The site on this Lentilactobacillus type II toxin-antitoxin system RelE/ParE family toxin poses a mixed chemical problem. Hydrophobic side chains from its helices and a neighbouring strand lie among arginines and carboxylates, so a binder has to deal with greasy surface and charges of both signs at once.

Target sequence: MTYTLNLFDDARDDIRLMAAYLDDKFDRSISDKVLSELFDQLENLRSFTKVGKPIETLGTNTGLTGFYYLRTPKNTILYDVNDAESVINILRIFDNRQDVVIRMMKYLINYKPK

The starting design, an 89-residue minibinder: GKISEKRVYRVASRFYLAHLDSGDINDDGFKLMRLTKKLINKAKDNPDGKVTEKEMREHVRDVKKHLKKSKFTKDQKRKVKAILKKYFG

The binder meets the toxin with two helices and the loop between them. All structures and binding effects here are model predictions, and experiments might show something different.

## Design 1: position 26

Binder loop residue Asn26 only grazes target Arg46. The binder is modified through p.Asn26Trp, and its predicted affinity falls. No reliable pose emerges, so contacts cannot explain the loss. The start remains the working design.

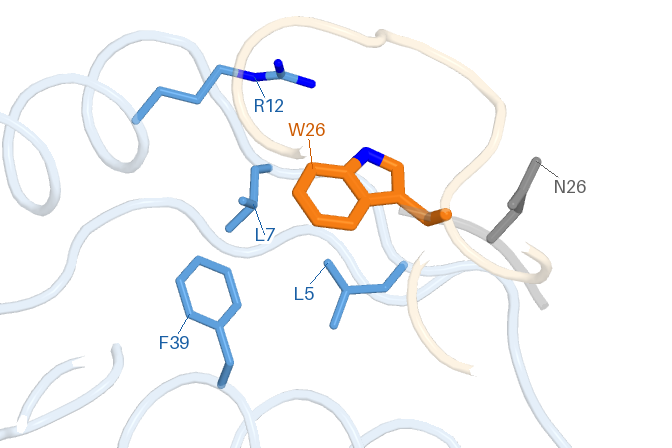
The p.Asn26Trp site, with the old side chain gray, the new one orange, and target Leu5, Leu7, Arg12 and Phe39 blue. Only one of the repeated predictions is pictured each time, with dashes for its possible hydrogen bonds; the text goes by what most predictions agree on, which may be fewer bonds.

## Design 2: position 16

Tyr16, on the binder's first helix, rests against target Leu35, Ser36 and Phe39. Computed binding strength for the p.Tyr16Leu variant seems level with the working design. Leucine keeps the contacts with Leu35 and Phe39, and binder Leu20 picks up target Arg16, suggesting that the aromatic ring is dispensable. The substitution is not kept.

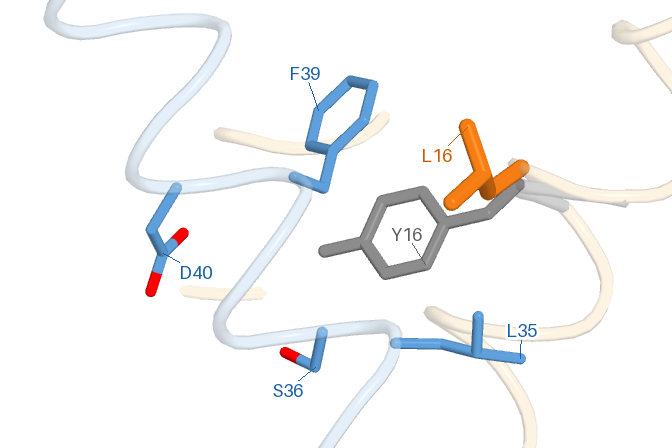
The p.Tyr16Leu site with target Leu35, Ser36, Phe39 and Asp40.

## Design 3: position 40

Ile40, on the binder's second helix, just brushes target Ser36. With p.Ile40Phe installed, the design is predicted to be a far inferior binder and is dropped. It cannot be placed with confidence; perhaps the ring crowds the binder's own packing.

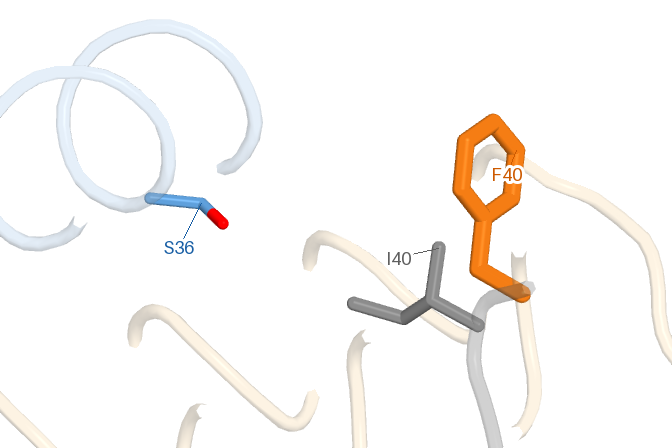
The p.Ile40Phe site with target Ser36.

## Design 4: positions 16, 27 and 37

Binder Tyr16 covers target Leu35, Ser36 and Phe39, while second-helix Asp27 and Lys37 form salt bridges with target Arg46 and Asp40. The binder takes p.Tyr16Ser, p.Asp27Trp and p.Lys37His, and its modelled affinity falls steeply. The pose is uncertain. Removing a large side chain and two charges is plausibly costly, but their shares cannot be separated. None is kept.

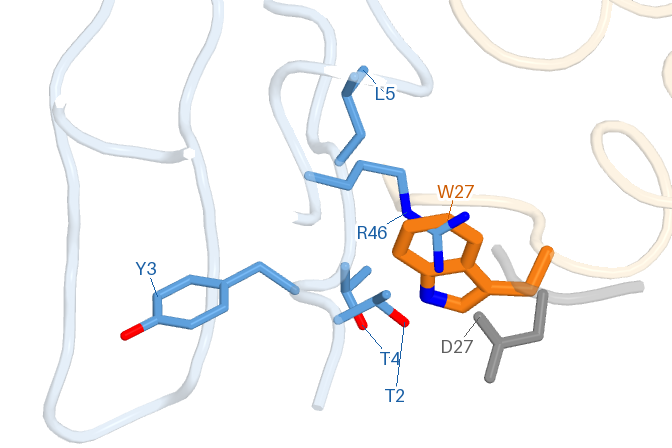
The p.Asp27Trp site, laid onto the earlier design's pose, with target Thr4, Leu5 and Arg46.

## Design 5: position 16

Binder Tyr16 still lies against target Leu35, Ser36 and Phe39. Predicted binding for the p.Tyr16Ile variant is stronger than for the working design. Isoleucine touches Leu35 and Phe39 just as leucine does, so its advantage may lie in how the beta-branched shape fits. Ile16 is carried forward.

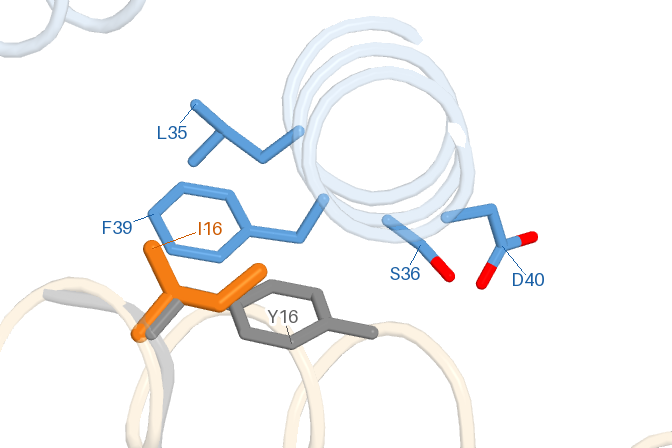
The p.Tyr16Ile site with target Leu35, Ser36, Phe39 and Asp40.

## Design 6: position 26

Binder Asn26 now makes no persistent target contact. With p.Asn26Asp installed, the design is expected to be an equivalent binder. Aspartate finds no partner either, which fits a neutral exchange between similarly sized residues. The working design is unchanged.

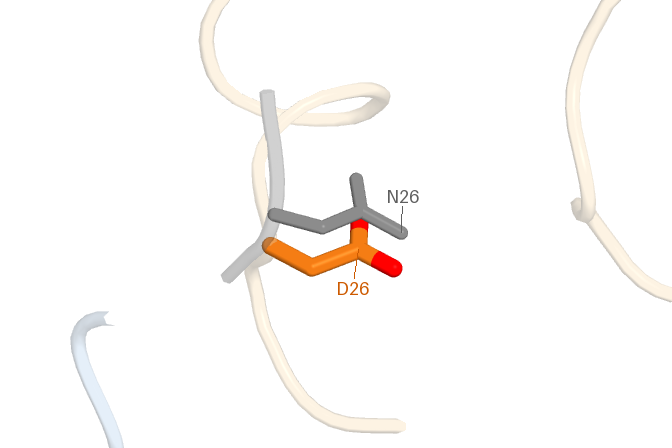
The p.Asn26Asp site, with no target residue close enough to draw.

## Design 7: position 14

Arg14, on the binder's first helix, sits near target Arg28. The binder is altered by p.Arg14Glu, and its predicted affinity rises sharply. Glutamate forms a salt bridge with Arg28, so the gain probably comes from turning repulsion into attraction. This becomes the working design.

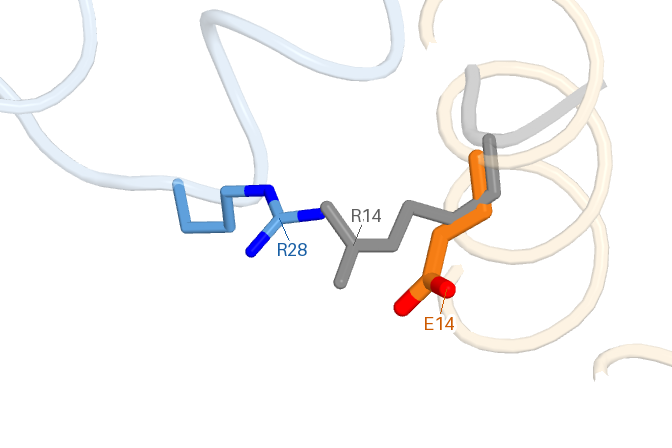
The p.Arg14Glu site with target Arg28.

## Design 8: positions 16, 20 and 30

On the binder's first helix, Ile16 contacts target Leu35 and Phe39, while Leu20 lies against target Ile15 and Arg16 and makes backbone hydrogen bonds to Arg12 and Arg16. Second-helix Phe30 nestles among target Leu5, Leu42, Glu43 and Arg46. Computed binding with p.Ile16Val, p.Leu20Phe and p.Phe30Tyr is far weaker than for the working design. No dependable pose results. Resizing three packed side chains may spoil the fit, and the set is discarded.

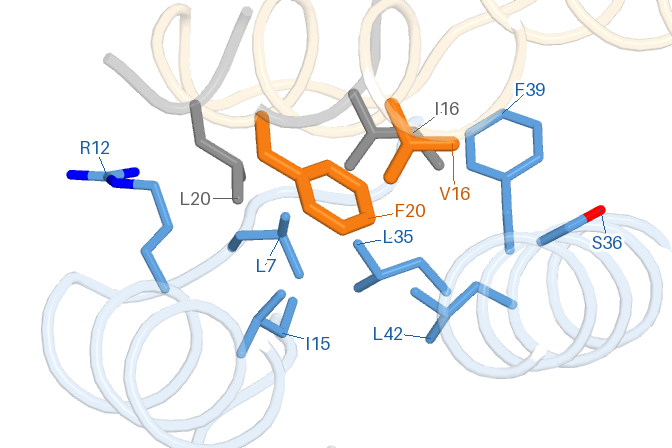
The p.Leu20Phe and p.Ile16Val sites with target Arg12, Ile15, Leu35 and Phe39.

## Design 9: position 9

The binder's first-helix Tyr9 leans on target Lys33 and Ser36. With p.Tyr9Lys installed, the design is predicted to be an inferior binder. Lysine only skims target Asp32, and losing the ring's broad packing surface is the likely cost. Tyr9 stays.

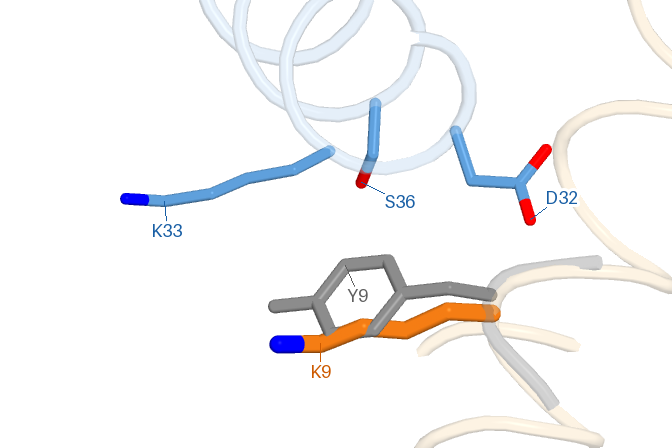
The p.Tyr9Lys site with target Asp32, Lys33 and Ser36.

## Design 10: position 17

Leu17, on the binder's first helix, touches target Leu35. The binder is modified through p.Leu17Met, and its computed affinity holds steady. Methionine meets target Arg16 instead, perhaps an even trade. Binder Glu14 also loses its bridge to target Arg28, hinting that this pair need not stay in direct contact. Leu17 is retained.

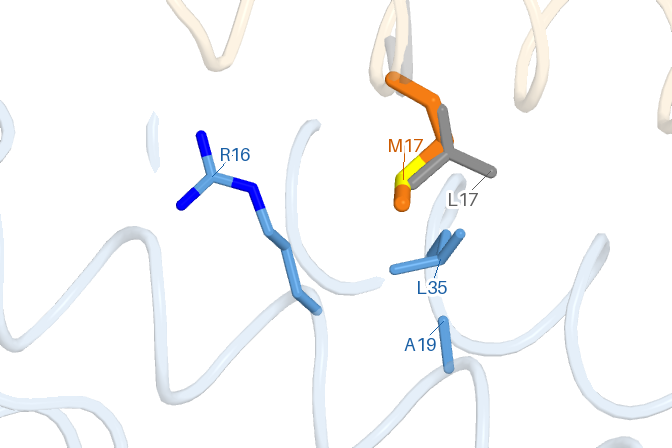
The p.Leu17Met site with target Arg16, Ala19 and Leu35.

## Design 11: positions 9, 21 and 30

Binder Tyr9 contacts target Lys33 and Ser36, first-helix Asp21 pairs with target Arg16, and binder Phe30 sits among target Leu5, Leu42, Glu43 and Arg46. Modelled binding with p.Tyr9Arg, p.Asp21Ala and p.Phe30Tyr is much weaker than for the working design.

The new arginine still reaches both partners, but alanine forfeits the salt bridge and tyrosine loses both target leucines, perhaps because its hydroxyl resists burial. Backbone hydrogen bonds to target Arg12 also disappear. No single substitution can be blamed, and none is kept.

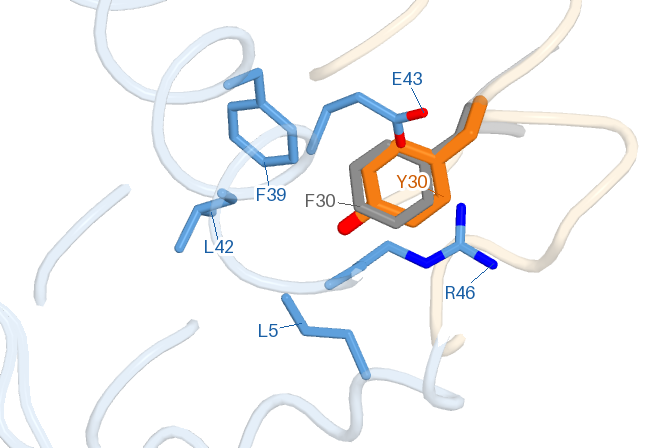
The p.Phe30Tyr site with target Leu5, Phe39, Leu42, Glu43 and Arg46.

## Design 12: position 27

Binder Asp27 forms a salt bridge with target Arg46. With p.Asp27Tyr in place, the design is expected to be a poorer binder. Tyrosine hardly reaches the arginine, and binder Arg34 loses its packing against target Glu43. A ring apparently cannot replace the charge pair, and Asp27 stays.

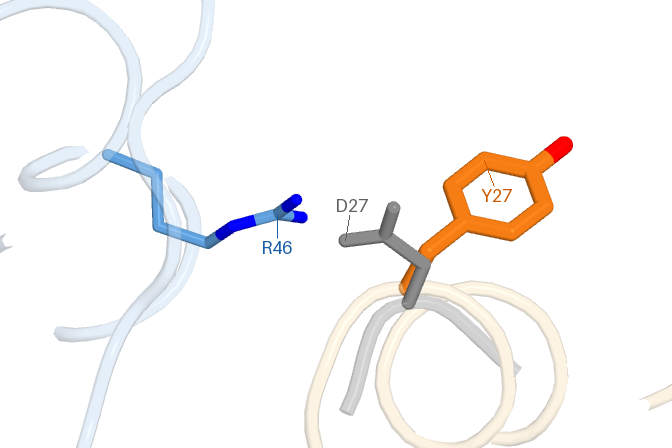
The p.Asp27Tyr site with target Arg46.

## Design 13: position 14

Binder Glu14 pairs with target Arg28. The binder takes p.Glu14Trp, and its predicted affinity drops steeply. Tryptophan lies against the arginine but offers no countercharge, which suggests that this position benefits from an acid beyond mere relief of repulsion. Glu14 remains.

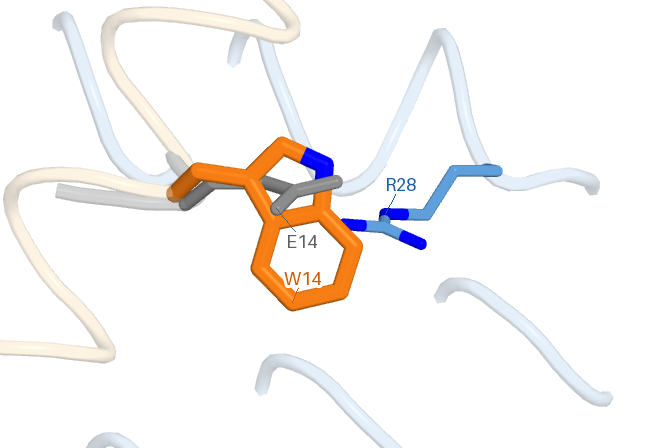
The p.Glu14Trp site with target Arg28.

## Design 14: position 24

Asp24, in the binder's loop, makes a salt bridge with target Arg12. Computed binding strength for the p.Asp24Ile variant is higher than for the working design. Isoleucine settles against target Asn6, and binder Gly23 and Ile25 make backbone-to-backbone hydrogen bonds with target Leu7 and Leu5, respectively. Binder Asp21 trades its bridge to target Arg16 for a backbone hydrogen bond to Arg12. Better pairing with the target's strand may outweigh the lost salt bridges. Ile24 is carried forward.

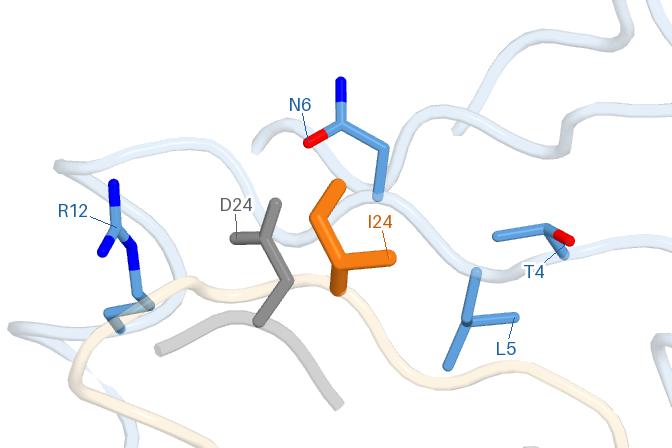
The p.Asp24Ile site with target Thr4, Leu5, Asn6 and Arg12.

## Design 15: positions 10, 26 and 27

The binder's first-helix Arg10 bridges to target Asp32 while lying against Arg28. Binder Asn26 now touches target Thr4, and binder Asp27 pairs with target Arg46. With p.Arg10Glu, p.Asn26Thr and p.Asp27Leu installed, the design is predicted to be a far inferior binder.

Glutamate faces the like charge of Asp32, threonine has no lasting contact, and leucine meets Arg46 without a countercharge. Poorer electrostatics is a reasonable explanation, though the effects are not isolated. All three are dropped.

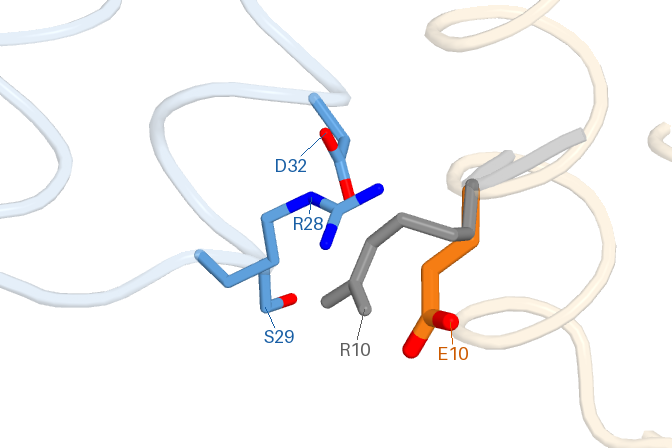
The p.Arg10Glu site with target Arg28, Ser29 and Asp32.

## Design 16: positions 17, 26 and 29

Binder Leu17 and Asn26 touch target Leu35 and Thr4, respectively, while second-helix Gly29 has no regular partner. The binder is modified through p.Leu17Phe, p.Asn26Asp and p.Gly29Phe, and its modelled affinity rises.

Binder Phe17 spans target Arg16, Ala19 and Leu35, binder Phe29 and Phe30 both reach target Phe39, and the new aspartate makes only glancing contacts. Binder Asp21 regains its salt bridge, while binder Glu14 loses its own and Leu20 its backbone hydrogen bonds to the target. Wider hydrophobic coverage probably helps, though neither ring is tested alone. All three substitutions enter the working design.

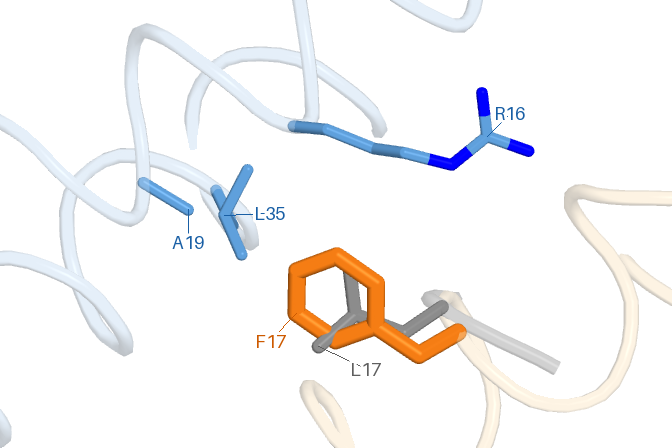
The p.Leu17Phe site with target Arg16, Ala19 and Leu35.

## Design 17: positions 13, 23 and 34

In the binder, first-helix Ser13 hydrogen-bonds to target Asp32, loop Gly23 pairs with the backbone of target Leu7, and second-helix Arg34 bridges to target Glu43. Predicted binding with p.Ser13Trp, p.Gly23Val and p.Arg34Asn is far weaker than for the working design.

Tryptophan contacts target Asp32 and Leu35 without the hydrogen bond, valine loses the strand pairing, and asparagine reduces the salt bridge to a hydrogen bond. Together these losses seem to outweigh contacts gained elsewhere. None is kept.

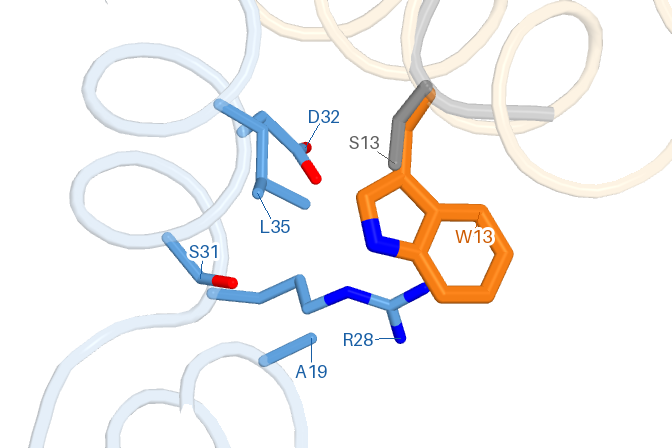
The p.Ser13Trp site with target Ala19, Arg28, Asp32 and Leu35.

## Design 18: position 24

Binder Ile24 rests on target Asn6. With p.Ile24Leu installed, the design is computed to be an equivalent binder. Leucine reaches target Thr4 as well as Asn6, suggesting that either aliphatic shape serves beside the strand. Ile24 stays.

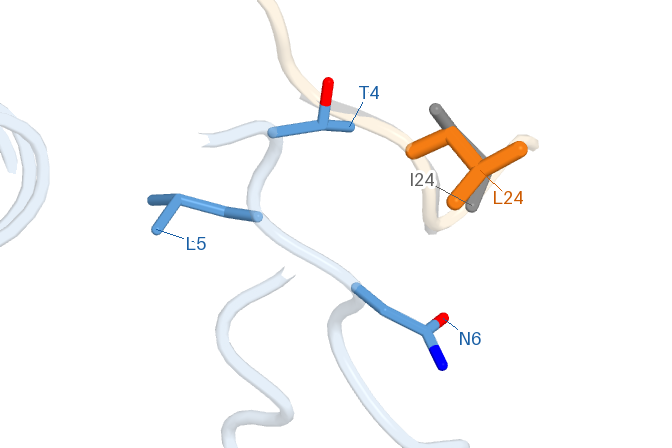
The p.Ile24Leu site with target Thr4, Leu5 and Asn6.

## Design 19: position 13

Binder Ser13 sits against target Asp32 and hydrogen-bonds to it. The binder takes p.Ser13Tyr, and its predicted affinity falls sharply. Tyrosine contacts target Asp32 and Leu35, but its hydroxyl bonds to target Asp23 instead. The position probably suits a small side chain that can bond to Asp32 at short range. Ser13 is retained.

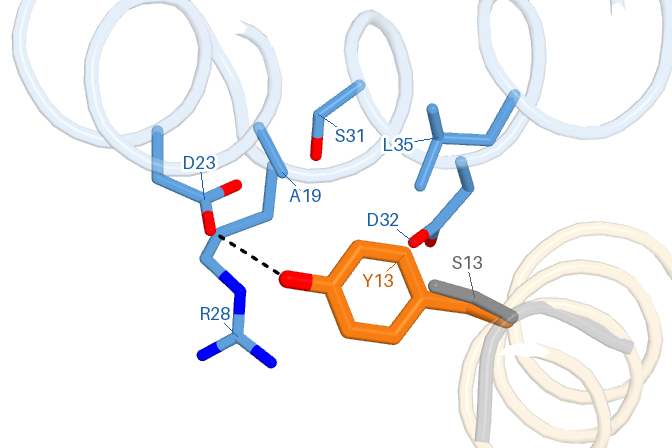
The p.Ser13Tyr site with target Asp23, Asp32 and Leu35.

## What the target wants

The best variant overall is design 16, predicted to bind far more strongly than the start. It carries p.Arg14Glu, p.Tyr16Ile, p.Leu17Phe, p.Asp24Ile, p.Asn26Asp and p.Gly29Phe.

Its sequence: GKISEKRVYRVASEFIFAHLDSGIIDDDFFKLMRLTKKLINKAKDNPDGKVTEKEMREHVRDVKKHLKKSKFTKDQKRKVKAILKKYFG

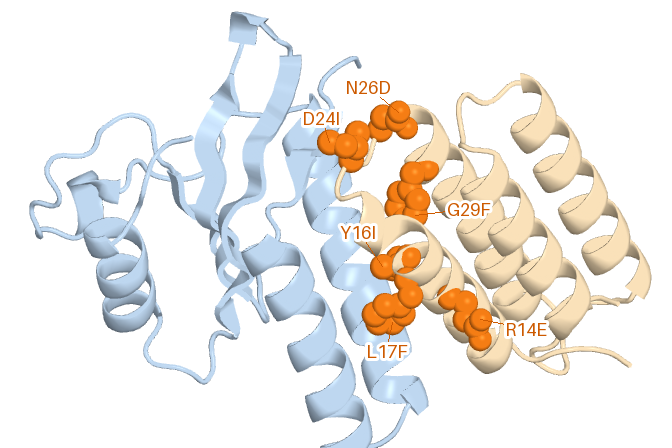
The whole final complex, with the target pale blue, the binder pale orange, and side chains that differ from the start as orange spheres.

The predictions favor a hydrophobic centre over target Leu35 and Phe39, with isoleucine at binder position 16 and, tested only together, phenylalanines at 17 and 29. Binder Tyr9, Leu20 and Phe30 extend the packing. The binder's loop does best paired with the target's strand through Gly23 and Ile25, with isoleucine or leucine between them.

Around that centre, they favor matched charges: acids at binder positions 14 and 27 for target Arg28 and Arg46, although the first pair is not a direct bridge in the final model. Binder Arg10, Asp21, Arg34 and Lys37 complement target Asp32, Arg16, Glu43 and Asp40, with support only from combined substitutions. Binder position 13 is best left as a small hydrogen-bond donor. The changes to avoid in the binder, by these predictions, are aromatic rings at 13, 14, 26, 27 or 40 and lysine in place of Tyr9.